# Substitutions in an antibody Fv against human ACOT12

Target, human acetyl-coenzyme A thioesterase (ACOT12): CIHWDISKQASLSDSNVEALKKLAAKRGWEVTSTVEKIKIYTLEEHDVLSVWVEKHVGSPAHLAYRLLSDFTKRPLWDPHFVSCEVIDWVSEDDQLYHITCPILNDDKPKDLVVLVSRRKPLKDGNTYTVAVKSVILPSVPPSPQYIRSEIICAGFLIHAIDSNSCIVSYFNHMSASILPYFAGNLGGWSKSIEETAASCIQFLENPPDD

Starting Fv: VH: EVQLVESGAEVKKPGSSVKVSCKASGYTFSRYDISWVRQAPGQGLEWMGSIMKLFETANYAQKFQGRVTITADESTSTAYMELSSLRSEDTAVYYCARDTFYQSGYDAFDIWGQGTTVTVSS VL: QSALTQPASVSGSLGQSVTISCTGTSSDVGGKKRVHWYQQHPGKAPNLMIYDVSKRPGVSNRFSGSKSGNTASLTISGLQAEDEADYYCQSYTSSITYVFGGGTKLTVL

Computed backbone of the complex, before any changes:
């Protein structure tokens, strides 16, 4: 886990984005579910399970990017997030968040401190990026209320198809200690991912008013 | 008709660079990844790298990291491979190949270009 | 990374069967890894013959693929003259996207 250092903001932001793109570029992804607008892939490596959830969304890519970049809205569609609060507006493209999650198999809920880094497409490009990675932030140390958890590499790559539709791909690079044997081998986890993906699609196609 | 058509043969001096093009037709270019594979005279196939079109991201074999650049131009449906700091051992036929993973679920190369011979004279 | 190991050559008579092996490790051939096979005639680009254990549409039923442990196999039955070619296996690794075997020259006697 990387220590947050404001003096290295630009390099940490670029590293966050590059980690997500490298994960997406890996080969060996296995399709584990295909339903109407949702395709789920898994990738098992030595001690890690990674997930790629592809969603076909009837919404402009730039709108999906704005909605998914704002993690304060994440709990509206993702049941794995209870609250997402901004710690620091580091720059236009980078924010630090404190995230809390529901209780699962433990006596305490989990929390996260993450850097969210976002990028619009380069000239003539069609892909938006929202990258997420845990950081160590001394001003927000682990607390007894939560089990401080870690996102190694996660995020969204959003590919514009036309002016009214896009493909939203979610990636998550999980540690071996979390779910590698159950996620790939138990259908219950795949169904939970499908339901979360469907909720994401509905959120993006029917966003709340602002 | 699904095709990949590569640029013509090249003769290069050591230390220079070569850029090979691969024009796709007959399918939706943005929906498939493109890989580059080379074959030196009398030798086997060697994967150099790929570009993931959906995510606009390239991945390279370690051997070529730092010398190879793979790009794509969606408006012309053309992929490119540029190899720099050429040496005599880079003399080979260079193929572009379409990755069928996104459509079939298998990470195999179902359509190949005709190959571009690059000769690096010593 | 490391090339998959294939025999340099195999031979068989017209009408016989031959098997070409492709041996790797648990990180590139073993387990759930997919291994594909290509045929290459002299001066031509490779042609995809087998997706893992399935033949490509339009490929003769004489070609079949299988895998056991860290070894994948291509079997060609009822050998014909046009089967004389180079054959390559291909897989992927956890750190490198794709890897090819060294190739096997099939001679039809």
């Amino acid at each position: 886990c990387i220590h947050w250092d404001i003096s290295k903001q630009a390099s940490l932001s670029d590293s966050n984005v590059e980690a997500l793109k490298k994960l997406a570029a890996k080969r060996g992804w296995e399709v584990t579910s295909t339903v109407e607008k949702i395709k789920i892939y898994t990738l098992e490596e030595h001690d890690v399970l990674s997930v790629w959830v592809e969603k076909h969304v009837g919404s402009p890519a730039h709108l999906a990017y704005r909605l998914l970049s704002d993690f304060t809205k994440r709990p509206l569609w993702d049941p794995h997030f209870v609250s997402c609060e901004v710690i620091d507006w580091v720059s236009e493209d980078d924010q630090l968040y404190h995230i809390t999650c529901p209780i699962l198999n433990d006596d305490k809920p989990k929390d996260l401190v993450v850097l969210v880094s976002r990028r619009k497409p380069l000239k003539d490009g069609n892909t938006y990026t929202v990258a997420v990675k845990s950081v160590i932030l001394p001003s927000v140390p682990p607390s007894p209320q939560y089990i401080r958890s870690e996102i190694i590499c996660a995020g969204f790559l959003i590919h514009a198809i036309d002016s009214n539709s896009c493909i939203v791909s979610y990636f998550n690079h999980m540690s071996a200690s979390i779910l590698p044997y159950f996620a790939g081998n138990l259908g219950g986890w795949s169904k939970s991912i499908e339901e979360t993906a469907a909720s994401c699609i509905q959120f993006l196609e029917n966003p709340p008013d602002d | 008709e699904v095709q990949l058509v590569e640029s013509g043969a090249e003769v290069k001096k050591p230390g220079s660079s070569v850029k090979v093009s691969c024009k796709a037709s007959g399918y939706t270019f943005s929906r498939y990844d493109i890989s580059w594979v080379r074959q030196a005279p009398g030798q086997g196939l060697e994967w150099m790298g790929s570009i993931m079109k959906l995510f606009e991201t390239a991945n390279y074999a370690q051997k070529f990291q730092g010398r190879v650049t793979i790009t794509a131009d969606e408006s012309t449906s053309t992929a490119y491979m540029e190899l720099s700091s050429l040496r005599s051992e880079d003399t080979a036929v260079y193929y572009c190949a379409r990755d069928t993973f996104y459509q079939s679920g298998y990470d195999a190369f179902d359509i190949w270009g005709q190959g571009t011979t690059v000769t690096v004279s010593s | 990374q490391s090339a998959l190991t294939q025999p340099a050559s195999v031979s068989g008579s017209l009408g016989q069967s031959v098997t070409i092996s492709c041996t790797g490790t648990s990180s590139d051939v073993g387990g759930k890894k997919r291994v594909h096979w290509y045929q290459q005639h002299p001066g031509k680009a490779p042609n995809l013959m087998i997706y893992d254990v399935s033949k490509r549409p339009g490929v003769s039923n004489r070609f079949s693929g299988s895998k056991s442990g860290n070894t994948a196999s291509l079997t060609i039955s009822g050998l014909q003259a046009e089967d004389e070619a180079d054959y390559y296996c291909q897989s992927y690794t956890s750190s490198i996207t794709y890897v090819f075997g060294g190739g096997t020259k099939l001679t039809v006697l």

The target site comprises a helix bearing Lys21, Ala24 and Ala25, the following loop around Arg27, a sheet bearing Tyr41, Trp52, Glu54 and His159, and a loop leading into Thr127. Binder residues are labelled VH or VL, and all others belong to the target. Numbering is sequential along each chain.

All structures and effects on binding described here come from computation, not experiment.

## Step 1: VH Y102H

VH Tyr102, in CDR-H3, lies against target Glu54 and hydrogen-bonds to it. Y102H is predicted to be neutral for binding and is not kept. The histidine rests on target Trp52 instead, so one contact may offset the other.

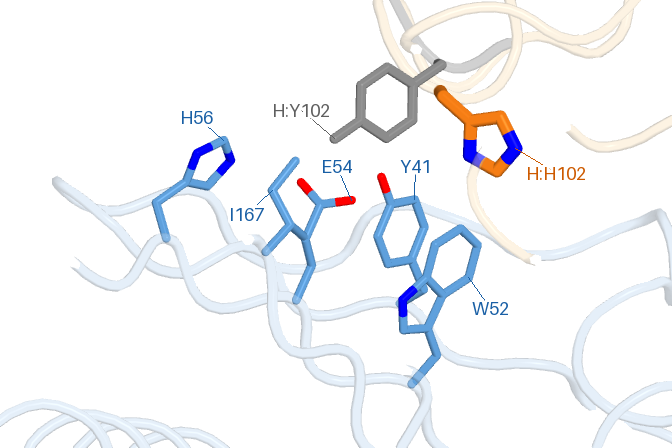
VH Y102H near target Trp52 and Glu54, with the old side chain gray, the new one orange and target residues blue. These views use one predicted model apiece and draw its polar contacts as dashes; the text goes by what most predictions agree on, which may be fewer bonds.

## Step 2: VH F101Q

VH Phe101, also in CDR-H3, sits among target Trp29, Tyr41 and Trp52. With F101Q in place, the modelled binder underperforms the running best, still the starting design. Glutamine hydrogen-bonds to the Trp29 backbone, which probably does not repay the lost aromatic packing.

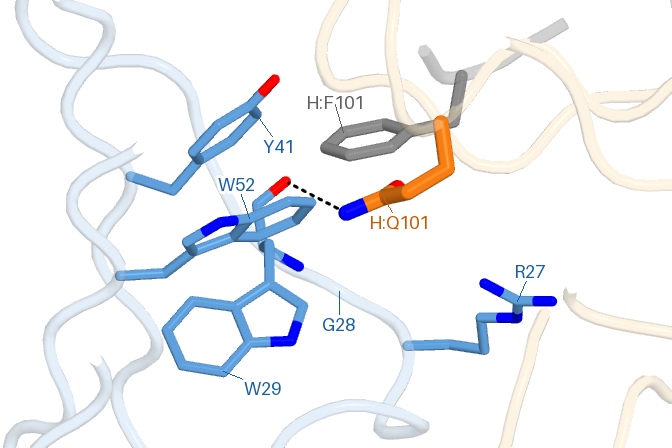
VH F101Q with target Trp29, Tyr41 and Trp52.

## Step 3: VH F101H

Histidine replaces VH Phe101 in the same aromatic cluster. In silico, F101H should raise affinity, and it enters the running best. The imidazole keeps contact with target Trp52 and both touches and hydrogen-bonds to Arg27. A polar ring may suit this partly charged, partly aromatic surface better than a plain ring or a flexible amide.

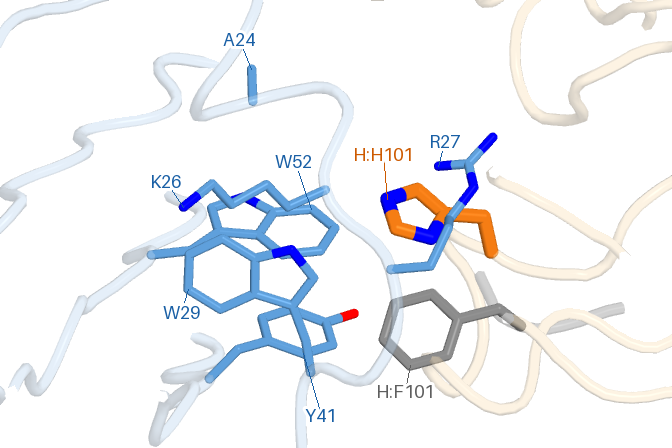
VH F101H with target Arg27, Trp29, Tyr41 and Trp52.

## Step 4: VH N59Y and D99F

VH Asn59, in CDR-H2, only grazes target Ala25, while VH Asp99, in CDR-H3, forms a salt bridge with Arg27. The pair is a large loss for predicted binding and is discarded. The complex cannot be modelled reliably, so new contacts are unknown. Added bulk and lost charge are plausible causes, but neither substitution is tested alone.

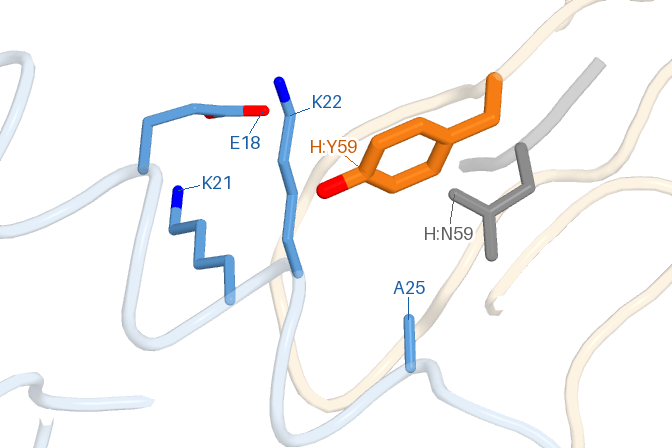
VH N59Y with target Lys21, Lys22 and Ala25.

## Step 5: VH R31F

VH Arg31, in CDR-H1, forms a salt bridge with target Glu54 and leans on Ile167. R31F is predicted to weaken binding and is dropped. Phenylalanine retains the Ile167 contact but cannot pair with the carboxylate, suggesting that charge matters here.

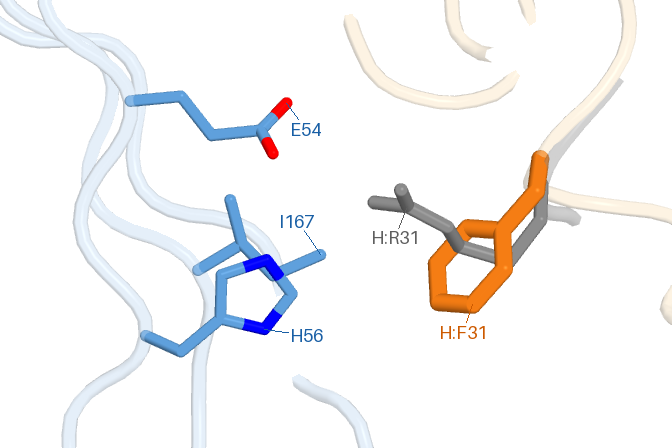
VH R31F with target Glu54, His56 and Ile167.

## Step 6: VH T57L and H101L

VH Thr57, in CDR-H2, scarcely reaches target Lys21, while VH His101 hydrogen-bonds to Arg27 and contacts Trp52. With both leucines in place, the modelled binder falls behind the running best, which stands.

VH Leu57 meets Lys21, and VH Leu101 lies against Arg27, Trp29 and Trp52. Arg27 loses the histidine hydrogen bond and its salt bridges to VH Asp99 and VH Asp107. Its less polar surroundings may be responsible, although the two substitutions cannot be separated.

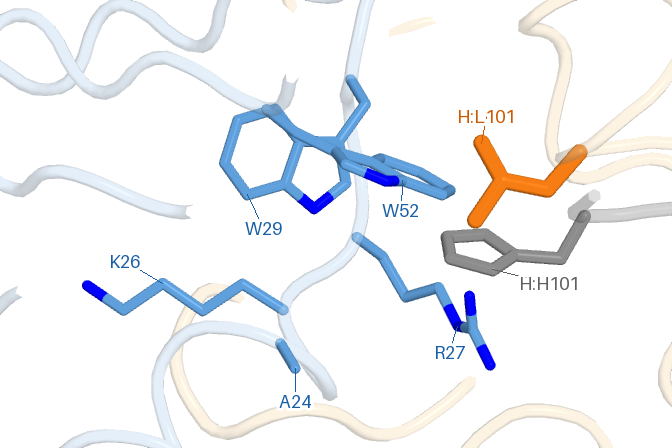
VH H101L with target Arg27, Trp29 and Trp52.

## Step 7: VH E56D and T57V

VH Glu56, in CDR-H2, lies over target Gly125 and Thr127 and hydrogen-bonds to the Asn126 backbone, while VH Thr57 brushes Lys21. By computation, the pair should raise affinity, and both substitutions are carried forward.

VH Asp56 keeps the Asn126 bond and adds bonds to the backbone and side chain of Thr127. VH Val57 settles against Lys21. The shorter acid may fit the loop better, and valine may suit the lysine's hydrocarbon stem, but their separate contributions are unknown.

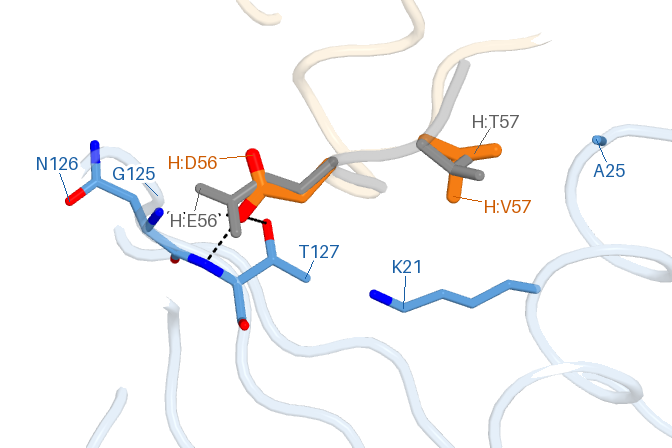
VH E56D and T57V with target Lys21, Gly125, Asn126 and Thr127.

## Step 8: VH Y102N

VH Tyr102 now rests on target Trp52, with its backbone hydrogen-bonded to Tyr41. Y102N makes little difference to predicted binding and is not adopted. Asparagine preserves the backbone bond but gives up Trp52, implying that the ring is dispensable.

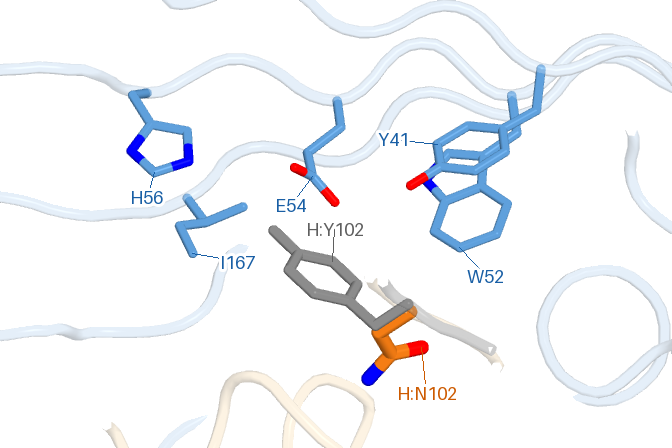
VH Y102N with target Tyr41, Trp52 and Glu54.

## Step 9: VH Y102V

Valine next replaces VH Tyr102 beside target Tyr41 and Trp52. Y102V rates as neutral for computed binding, so tyrosine stays. Valine touches both rings but lacks the backbone bond, apparently an even exchange.

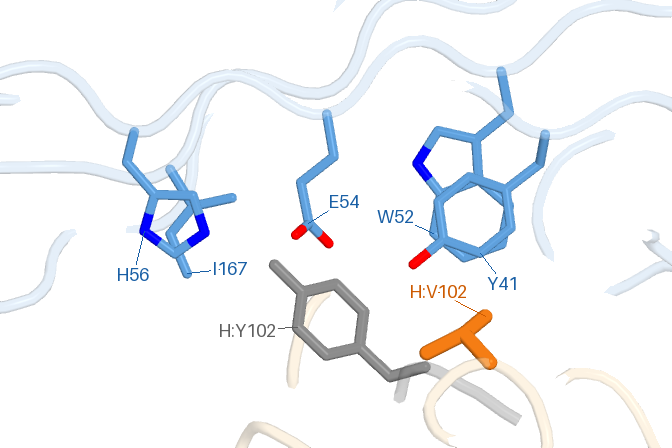
VH Y102V with target Tyr41, Trp52 and Glu54.

## Step 10: VH K53S

VH Lys53, in CDR-H2, hydrogen-bonds to the target Asp124 backbone and, through its own backbone, to His159. With K53S in place, the modelled binder roughly matches the running best, and lysine is retained. Serine keeps only the His159 bond, and VH Asp56 loses its bonds to Asn126 and Thr127. New packing by VH Met52 and VH Phe55 may compensate.

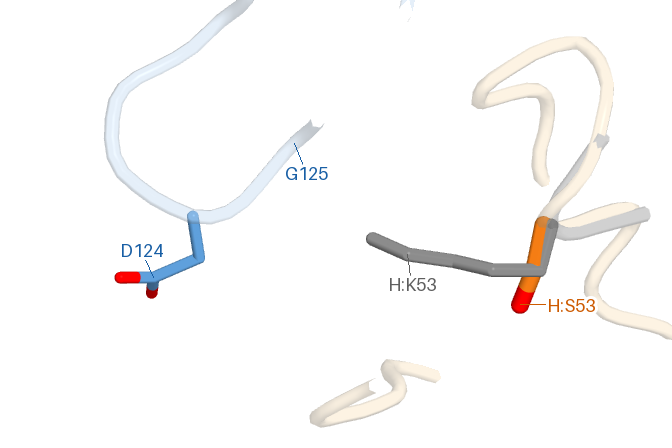
VH K53S with target Asp124 and Gly125.

## Step 11: VH Y102S

Serine replaces VH Tyr102, removing the ring that lies on target Trp52. In silico, Y102S should increase affinity, and it joins the running best.

Serine makes only glancing contact with Tyr41, Trp52 and Glu54, which does not explain the gain. Elsewhere, VH Ser30, VH Ser50 and VH Lys53 gain hydrogen bonds to His159, Arg27 and Thr127, respectively, while VH Asp33 and VH Asp99 lose salt bridges to Arg27. A residue smaller than histidine, asparagine or valine may let the Fv settle differently.

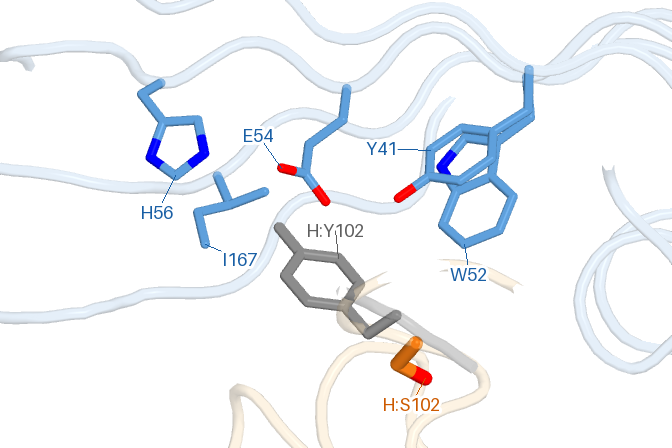
VH Y102S with target Tyr41, Trp52 and Glu54.

## Step 12: VL S94Q

VL Ser94, in CDR-L3, is just within reach of target Lys26 and Glu45. S94Q leaves predicted binding about the same and is not kept. Glutamine merely skims Glu45, consistent with a peripheral position.

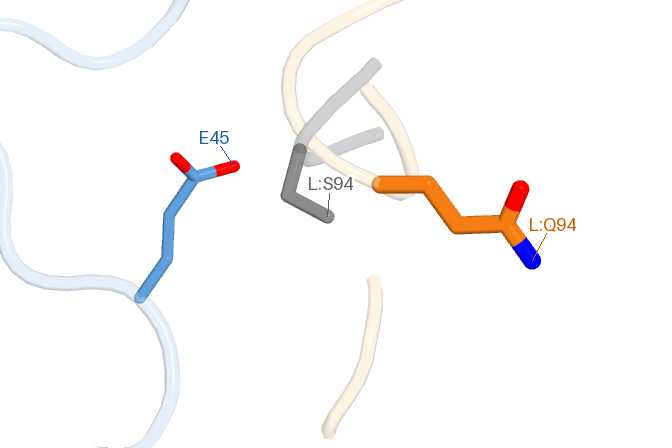
VL S94Q with target Glu45.

## Step 13: VH V57E

VH Val57 lies against Lys21 on the target helix. V57E is a large predicted setback for binding and is rejected. Glutamate keeps that contact and adds a salt bridge to Lys21, but it also approaches target Glu18. Repulsion and the cost of desolvating a charge probably outweigh the new pairing. The salt bridge from VH Arg31 to Glu54 also disappears.

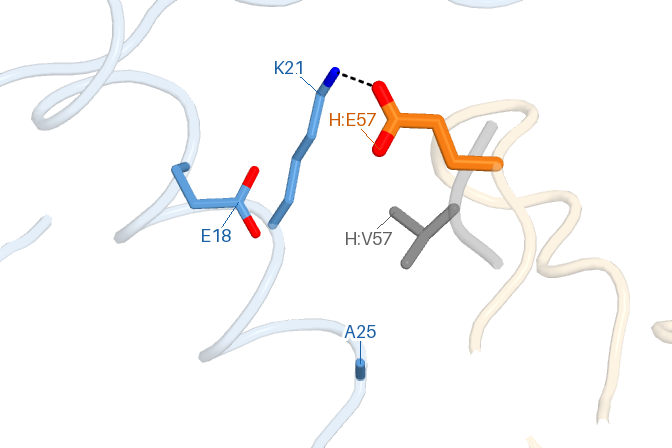
VH V57E with target Glu18, Lys21 and Ala25.

## Step 14: VH G105W and VL I96D

VH Gly105, in CDR-H3, has marginal contact with target Trp29 and Tyr41, while VL Ile96, in CDR-L3, rests on Ala25. With both substitutions, the binder is predicted to trail the running best, and neither is kept.

VH Trp105 contacts Val31 and Tyr41. VL Asp96 trades Ala25 for a salt bridge to Lys26 and a hydrogen bond to the Arg27 backbone. These additions do not explain the decline. Hydrogen bonds lost by VH Ser50, VH Lys53 and VH Gln103 may contribute, but neither substitution can be singled out.

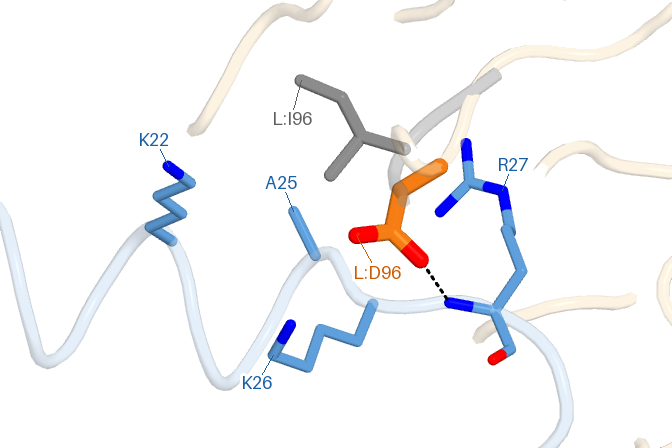
VL I96D with target Ala25, Lys26 and Arg27.

## Final design and target preferences

The overall best carries VH E56D, T57V, F101H and Y102S. Its interface is modelled with confidence, and its predicted binding is far better than that of the starting Fv.

Final Fv: VH: EVQLVESGAEVKKPGSSVKVSCKASGYTFSRYDISWVRQAPGQGLEWMGSIMKLFDVANYAQKFQGRVTITADESTSTAYMELSSLRSEDTAVYYCARDTHSQSGYDAFDIWGQGTTVTVSS VL: QSALTQPASVSGSLGQSVTISCTGTSSDVGGKKRVHWYQQHPGKAPNLMIYDVSKRPGVSNRFSGSKSGNTASLTISGLQAEDEADYYCQSYTSSITYVFGGGTKLTVL

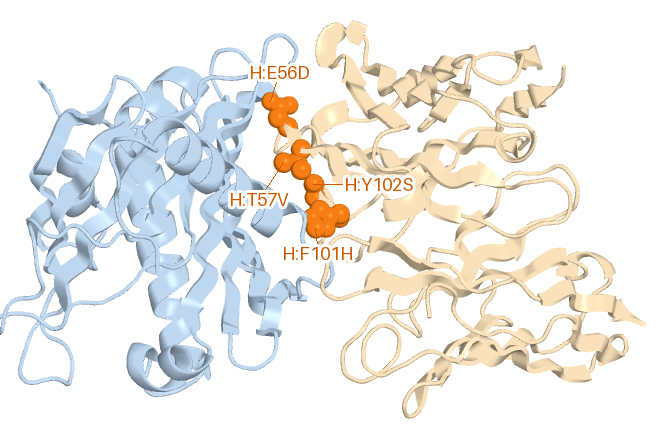
The final complex, with the target pale blue, the binder pale orange and side chains that differ from the start as orange spheres.

Several interface residues are never varied, so only their modelled contacts support their roles. VH Phe55 sits among target Ala24, Trp52, Leu157 and Phe171, and VH Leu54 covers His159 and Ile167. VL Tyr92 and VL Tyr98 lie against Arg27.

Around these, the predictions favor a polar ring at VH 101 beside Arg27, a positive charge at VH 31 facing Glu54, and a small serine at VH 102. They also favor, as a pair, a short acid at VH 56 for Asn126 and Thr127 and a compact nonpolar residue at VH 57 against Lys21. VH 53 and VL 94 each tolerate the one alternative tried.

The predictions disfavor glutamate at VH 57, glutamine at VH 101 and phenylalanine at VH 31. They also weigh against three combinations: aromatics at VH 59 and VH 99, leucines at VH 57 and VH 101, and tryptophan at VH 105 with aspartate at VL 96.